Side-chain swaps in a nanobody against an Hsp90 activator homologue

Our target is the Activator of Hsp90 ATPase homologue 1/2-like C-terminal domain-containing protein from Planctomycetota.

Target sequence: MKEVRGPVGFSTEIWIGAPLPRVWQLATKGAWLDQFFTTATSGNLDAPGRVRLSWGDIQEEVEVLSSAWEKKTVFRWVAYQLKYATRVTFALKAKPGMTLFSISESGWKRDAAGVESSLHHAIGWTHFLAQLKAFAQFGVQLRG

Starting nanobody: EVQLVESGGGLVQAGGSLRLSCVASGIPLSKLNPAWYRQPPGNERDWVATIGKKKLYYADSVKGRFTVSRDNAKNTLYLQMNSLEPEDTATYYCWDPIRDIWGQGTLVTVSS

Predicted complex (target, then binder):
């Protein structure tokens, strides 16, 4: 009997010692993403539409599908070295003085290329969480 | 003590212009990166304009009408607002993400 197969995905999260409204602004406004994550960002992740994220000569197009103010934003983009899109979710929860920032991504085919791409994205989003935490809590840019 | 203080707000007719100032004290502006935010009546405070490392950033609703600039010698961030519309009515704030500091705000009212 074959196992039931579904798309590959991951979820990762970090506690950030900063209020949720601050973390939301830093993670969704392109002008702020450029302070710690991207080198250029063409728009914001908190409203439906297309946004280009750039790191020097590397560019990624994202399409924001939905956003709920200070709670969640969902976008899709073409997965690393693949020809199809995956779906990313930013989700935020608060407790006093603290924000839980969660990132999930799914939609890879369960094959060698899909698994490898998913691992690449998981590493990248984990680096993003560390950069966001450093900037939100301390004003420090880990990106060089 | 580090502070940001906005000024330059007031009443203006639609189509008019205003220039807002955000003066930093207690630290050189060169060590901050404040941005302009605004809060329309009954709505959330949201982003308007920022000076980035290599370009200027504007909310879609203000592109082509507003210009952000800074004068480090005067320790001041500016927002030049042209072709004002009633929808631009709001309290305008400056916010520095590095120190997480907000100004007290300056009210802009655009009448038709």

The structures and binding effects we discuss are all model predictions, and experiments might tell a different story.

Numbering each chain sequentially, we begin in the nanobody's CDR2 loop, changing threonine 50 to isoleucine and tyrosine 57 to asparagine. Thr50 rests against the target's Ala31 and Trp32, while Tyr57 lies on its Ala31 and Asp34, hydrogen bonding to the aspartate. This mutant scores far below the start, which remains our working design. It has no reliable placement on the target. Losing the aromatic ring may matter, but we cannot separate the two swaps.

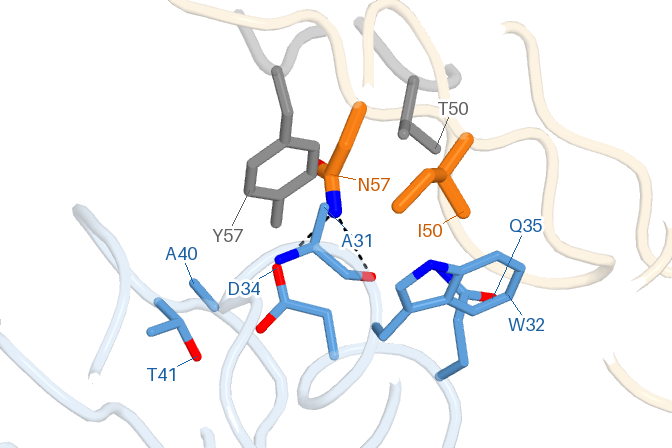
Tyrosine 57 to asparagine and threonine 50 to isoleucine, with old side chains gray, new ones orange, and target residues, including Ala31, Trp32 and Asp34, blue. Only one of the repeated predictions is pictured each time, with dashes for its possible hydrogen bonds; the text goes by what most predictions agree on, which may be fewer bonds.

Next we change asparagine 33 to aspartate in CDR1 and aspartate 100 to leucine in CDR3. Asn33 hydrogen bonds to the target's Gln35, and Asp100 forms a salt bridge with its Arg22. The pair is predicted to be very damaging. No clear binding arrangement emerges, and either the added charge or the lost salt bridge could be responsible.

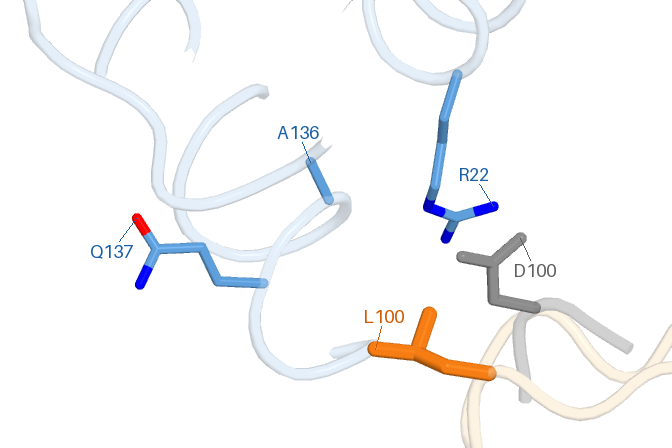
Aspartate 100 to leucine, near the target's Arg22, Ala136 and Gln137.

Now take tryptophan 95 to methionine, in CDR3. The tryptophan sits against the target's helical residues Arg22, Gln25 and Trp32. The mutant ranks far lower, with its position on the target uncertain. A slender, flexible chain probably cannot replace the ring's broad surface.

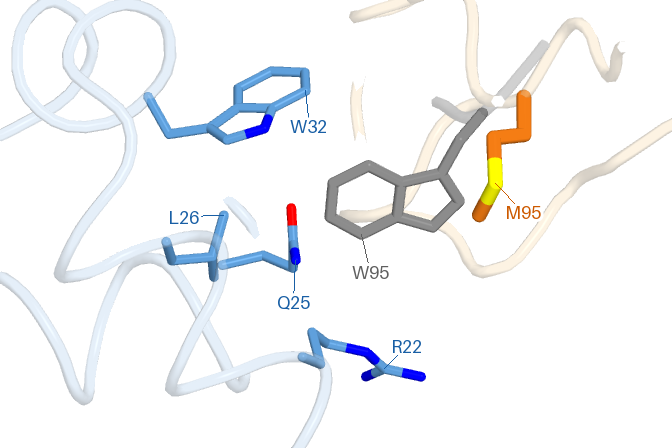
Tryptophan 95 to methionine, among the target's Arg22, Gln25, Leu26 and Trp32.

Back in CDR2, we swap lysine 55 to arginine and tyrosine 57 to glutamate. Lys55 only grazes the target's Thr41 and Ser42, whereas Tyr57 leans on its Ala31 and Asp34. Binding is predicted to be much weaker, and no dependable complex results. Glutamate could be repelled by the target's Asp34, though the arginine may contribute too.

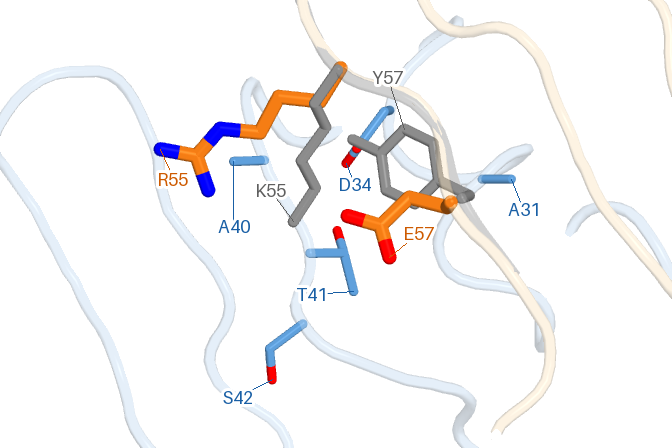
Tyrosine 57 to glutamate and lysine 55 to arginine, overlaid on the earlier design's pose beside the target's Asp34, Thr41 and Ser42.

Consider proline 34 to isoleucine, in CDR1, where the proline makes no consistent contact with the target. This mutant scores above the start and becomes the working design. Ile34 merely brushes the target's Trp32, but over in CDR3, Ile98 gains contact with the target's Gly139. Removing proline's backbone constraint may let the loops settle differently.

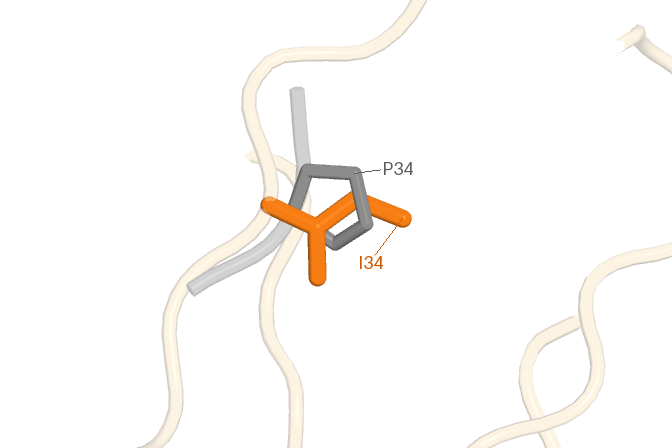
Proline 34 to isoleucine, with no target residue near enough to draw.

With Ile34 in place, we try tryptophan 95 to leucine, replacing the ring that meets the target's Arg22, Gln25 and Trp32. The result falls far below the working design and cannot be placed with confidence. Since methionine fares similarly, hydrophobicity alone seems insufficient here, and size and flatness probably count.

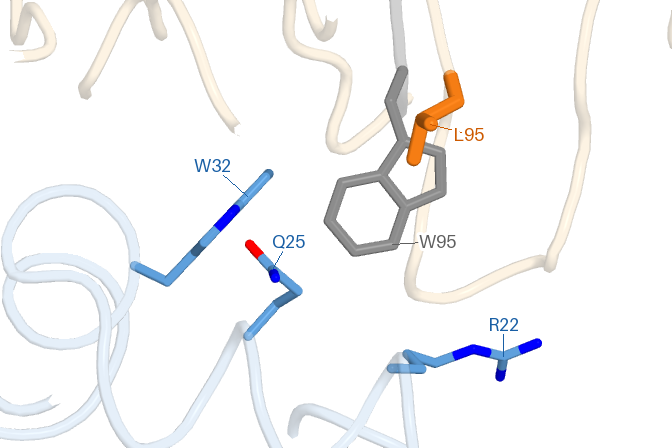
Tryptophan 95 to leucine, facing the target's Arg22, Gln25 and Trp32.

What about tyrosine 57 to tryptophan? The tyrosine covers the target's Ala31 and hydrogen bonds to its Asp34. This one ranks lower, so Tyr57 stays. The larger ring keeps both neighbors and reaches the target's Gly30 and Thr41, but the hydrogen bond disappears. Extra surface apparently does not make up for it.

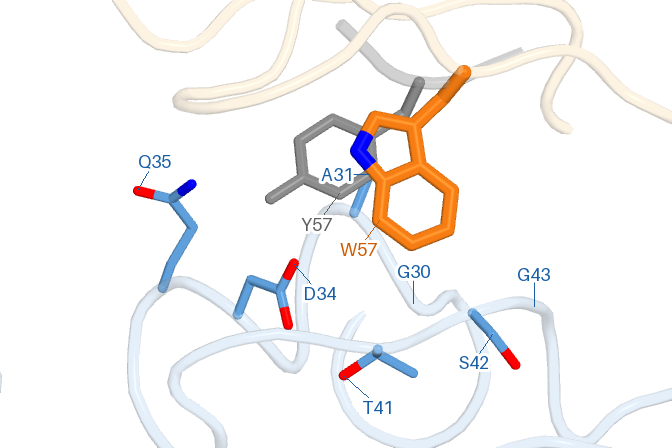
Tyrosine 57 to tryptophan, with the target's Gly30, Ala31, Asp34 and Thr41.

In CDR1 we now change asparagine 33 to tyrosine. The asparagine touches the target's Gln35 and hydrogen bonds to it. The mutant is predicted to bind more tightly, and we carry it forward. Tyr33 lies against the target's Gln35 and Phe135 and hydrogen bonds to its Gln141, while the nanobody's Pro97 picks up the target's Leu26. The likely advantage is reach, with a ring to meet the phenylalanine and a polar tip for the glutamine.

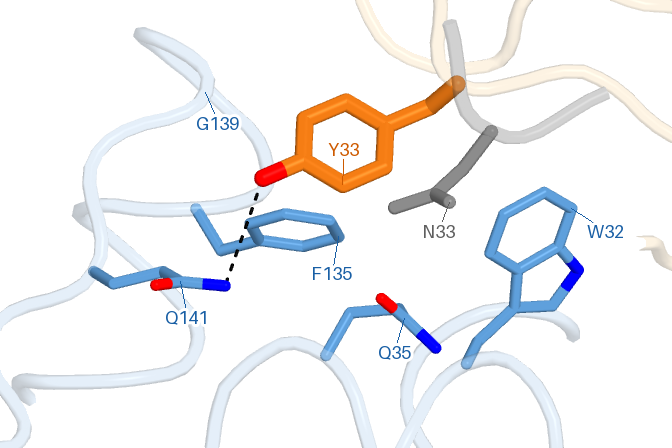
Asparagine 33 to tyrosine, near the target's Gln35, Phe135 and Gln141.

Then comes tyrosine 57 to arginine, again replacing the ring beside the target's Ala31 and Asp34. The swap is predicted to be severely damaging. Yet Arg57 still touches that alanine, forms a salt bridge with the aspartate and hydrogen bonds to the backbone of the target's Thr41. The nanobody's Tyr33 even gains the target's Trp32. These contacts do not explain the drop, though pinning down a flexible arginine may be costly.

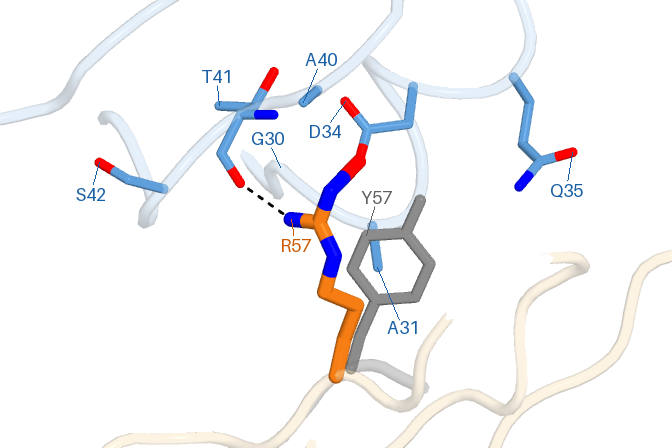
Tyrosine 57 to arginine, beside the target's Ala31, Asp34 and Thr41.

Our next mutant combines tyrosine 33 to aspartate with tyrosine 57 to histidine. The first tyrosine engages the target's Gln35, Phe135 and Gln141, and the second its Ala31 and Asp34. It scores far below the working design, with no trustworthy bound arrangement. Both replacements are shorter and may miss their partners, but we cannot divide the blame.

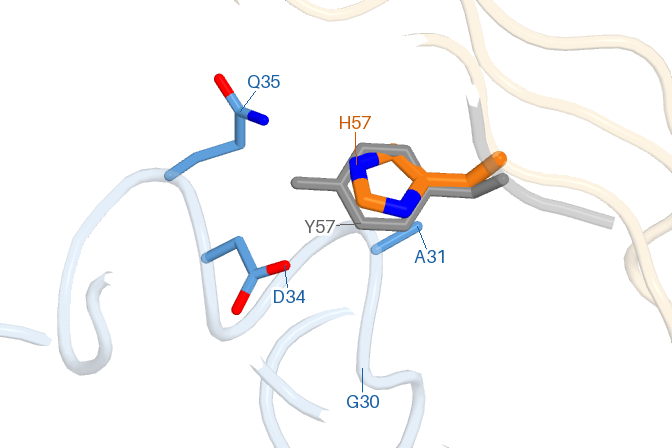
Tyrosine 57 to histidine, with the target's Gly30, Ala31, Asp34 and Gln35.

Elsewhere in CDR2, we swap glycine 52 to asparagine and lysine 54 to glycine. Neither original residue holds a lasting contact with the target. Together the swaps are predicted to be advantageous, and both join the working design. Asn52 now meets the target's Gln35, Gly54 makes no regular contact, and the nanobody's Thr50 lets go of the target's Ala31 and Trp32. Moving the glycine may reshape the loop, although neither swap is tested alone.

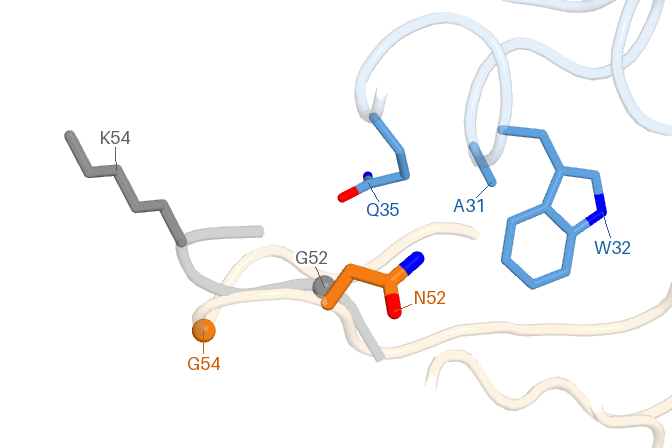
Glycine 52 to asparagine and lysine 54 to glycine, with the target's Ala31, Trp32 and Gln35.

Now look at alanine 35 to isoleucine, in CDR1. The alanine's methyl group sits against the target's Trp32. This mutant ranks much lower and finds no well-defined position. There is probably too little room for a branched side chain beside that ring.

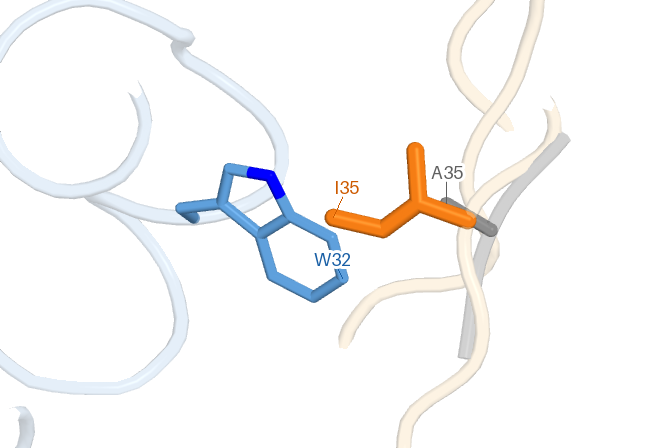
Alanine 35 to isoleucine, superimposed on the earlier design's pose next to the target's Trp32.

We then pair tyrosine 33 to asparagine with tyrosine 57 to arginine. Tyr33 reaches the target's Gln35, Phe135 and Gln141, and Tyr57 now spans its Gly30, Ala31 and Asp34. Much weaker binding is predicted. Asn33 only skims the target's Trp32, Gln35 and Phe135. Arg57 repeats its earlier contacts, including the salt bridge, and the nanobody's Asp100 regains its bridge to the target's Arg22. These charge pairs seem a poor exchange for the two rings.

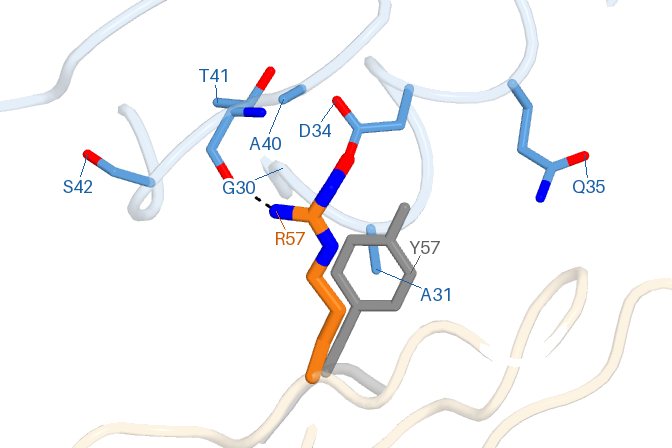
Tyrosine 57 to arginine, near the target's Gly30, Ala31, Asp34 and Thr41.

Suppose we change just tyrosine 33 to isoleucine, at that same patch of Gln35, Phe135 and Gln141 on the target. The mutant scores far below the working design. Ile33 contacts the target's Trp32 instead. The nanobody's Asn52 trades packing for a hydrogen bond with the target's Gln35, and its Pro97 loses the target's Leu26. Isoleucine presumably lacks the length and polar tip that suit this site.

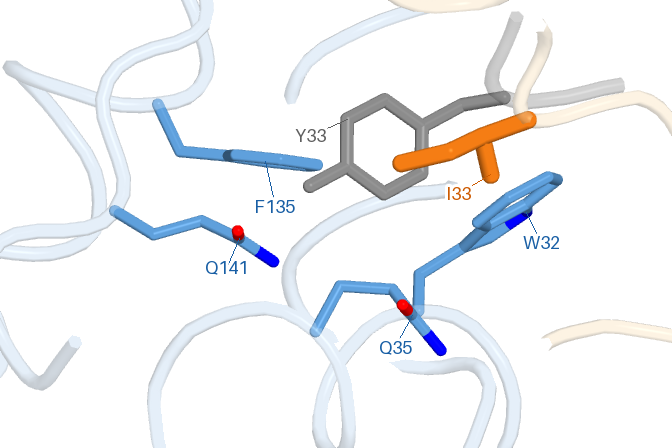
Tyrosine 33 to isoleucine, among the target's Trp32, Gln35, Phe135 and Gln141.

Returning to CDR2, we swap lysine 53 to threonine and lysine 55 to methionine. Lys53 lightly touches the target's Gln35 and Gln141, while Lys55 by now forms a salt bridge with its Asp34. The combination is predicted to be highly damaging and leaves the binding geometry unresolved. Methionine cannot keep that bridge, which is a plausible cause, but the threonine may matter as well.

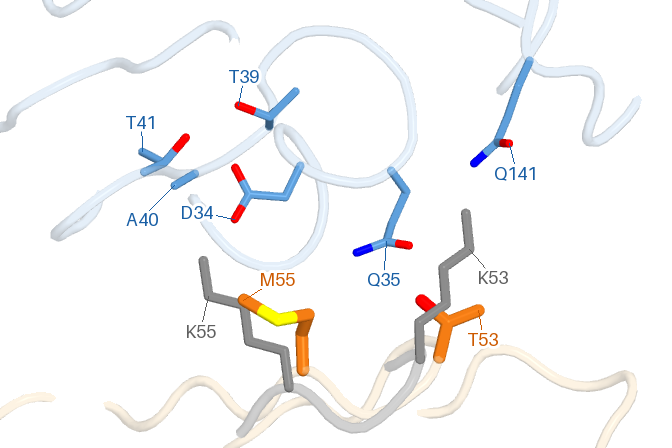
Lysine 55 to methionine and lysine 53 to threonine, overlaid on the earlier design's pose near the target's Asp34, Gln35 and Gln141.

The best design overall therefore carries proline 34 to isoleucine, asparagine 33 to tyrosine, glycine 52 to asparagine and lysine 54 to glycine. It ranks far above the start, and its interface is predicted with confidence.

Final nanobody: EVQLVESGGGLVQAGGSLRLSCVASGIPLSKLYIAWYRQPPGNERDWVATINKGKLYYADSVKGRFTVSRDNAKNTLYLQMNSLEPEDTATYYCWDPIRDIWGQGTLVTVSS

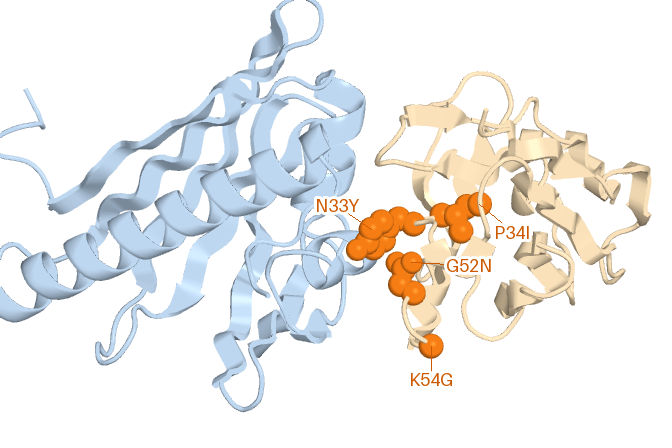
The whole final complex, with the target pale blue, the nanobody pale orange, and side chains that differ from the start as orange spheres.

So what does this target want from a binder? The predictions favor aromatic side chains against its helices: tryptophan at nanobody position 95 for the target's Arg22, Gln25 and Trp32, tyrosine at 57 for its Ala31 and Asp34, and tyrosine at 33 for its Gln35, Phe135 and nearby loop residue Gln141. Both tyrosines combine packing with a hydrogen bond. The nanobody's framework residues Tyr37, Glu44, Asp46 and Trp47, along with Pro97 and Ile98 in CDR3, also line the modelled interface, though none is varied here.

Around that core, the predictions favor a nanobody with a small residue at 35, isoleucine over proline at 34, Asn52 together with Gly54, and the lysine pair at 53 and 55 retained. They argue against crowding position 35, trading the key rings for aliphatic chains, or giving up Tyr57 for a bigger ring or a salt bridge.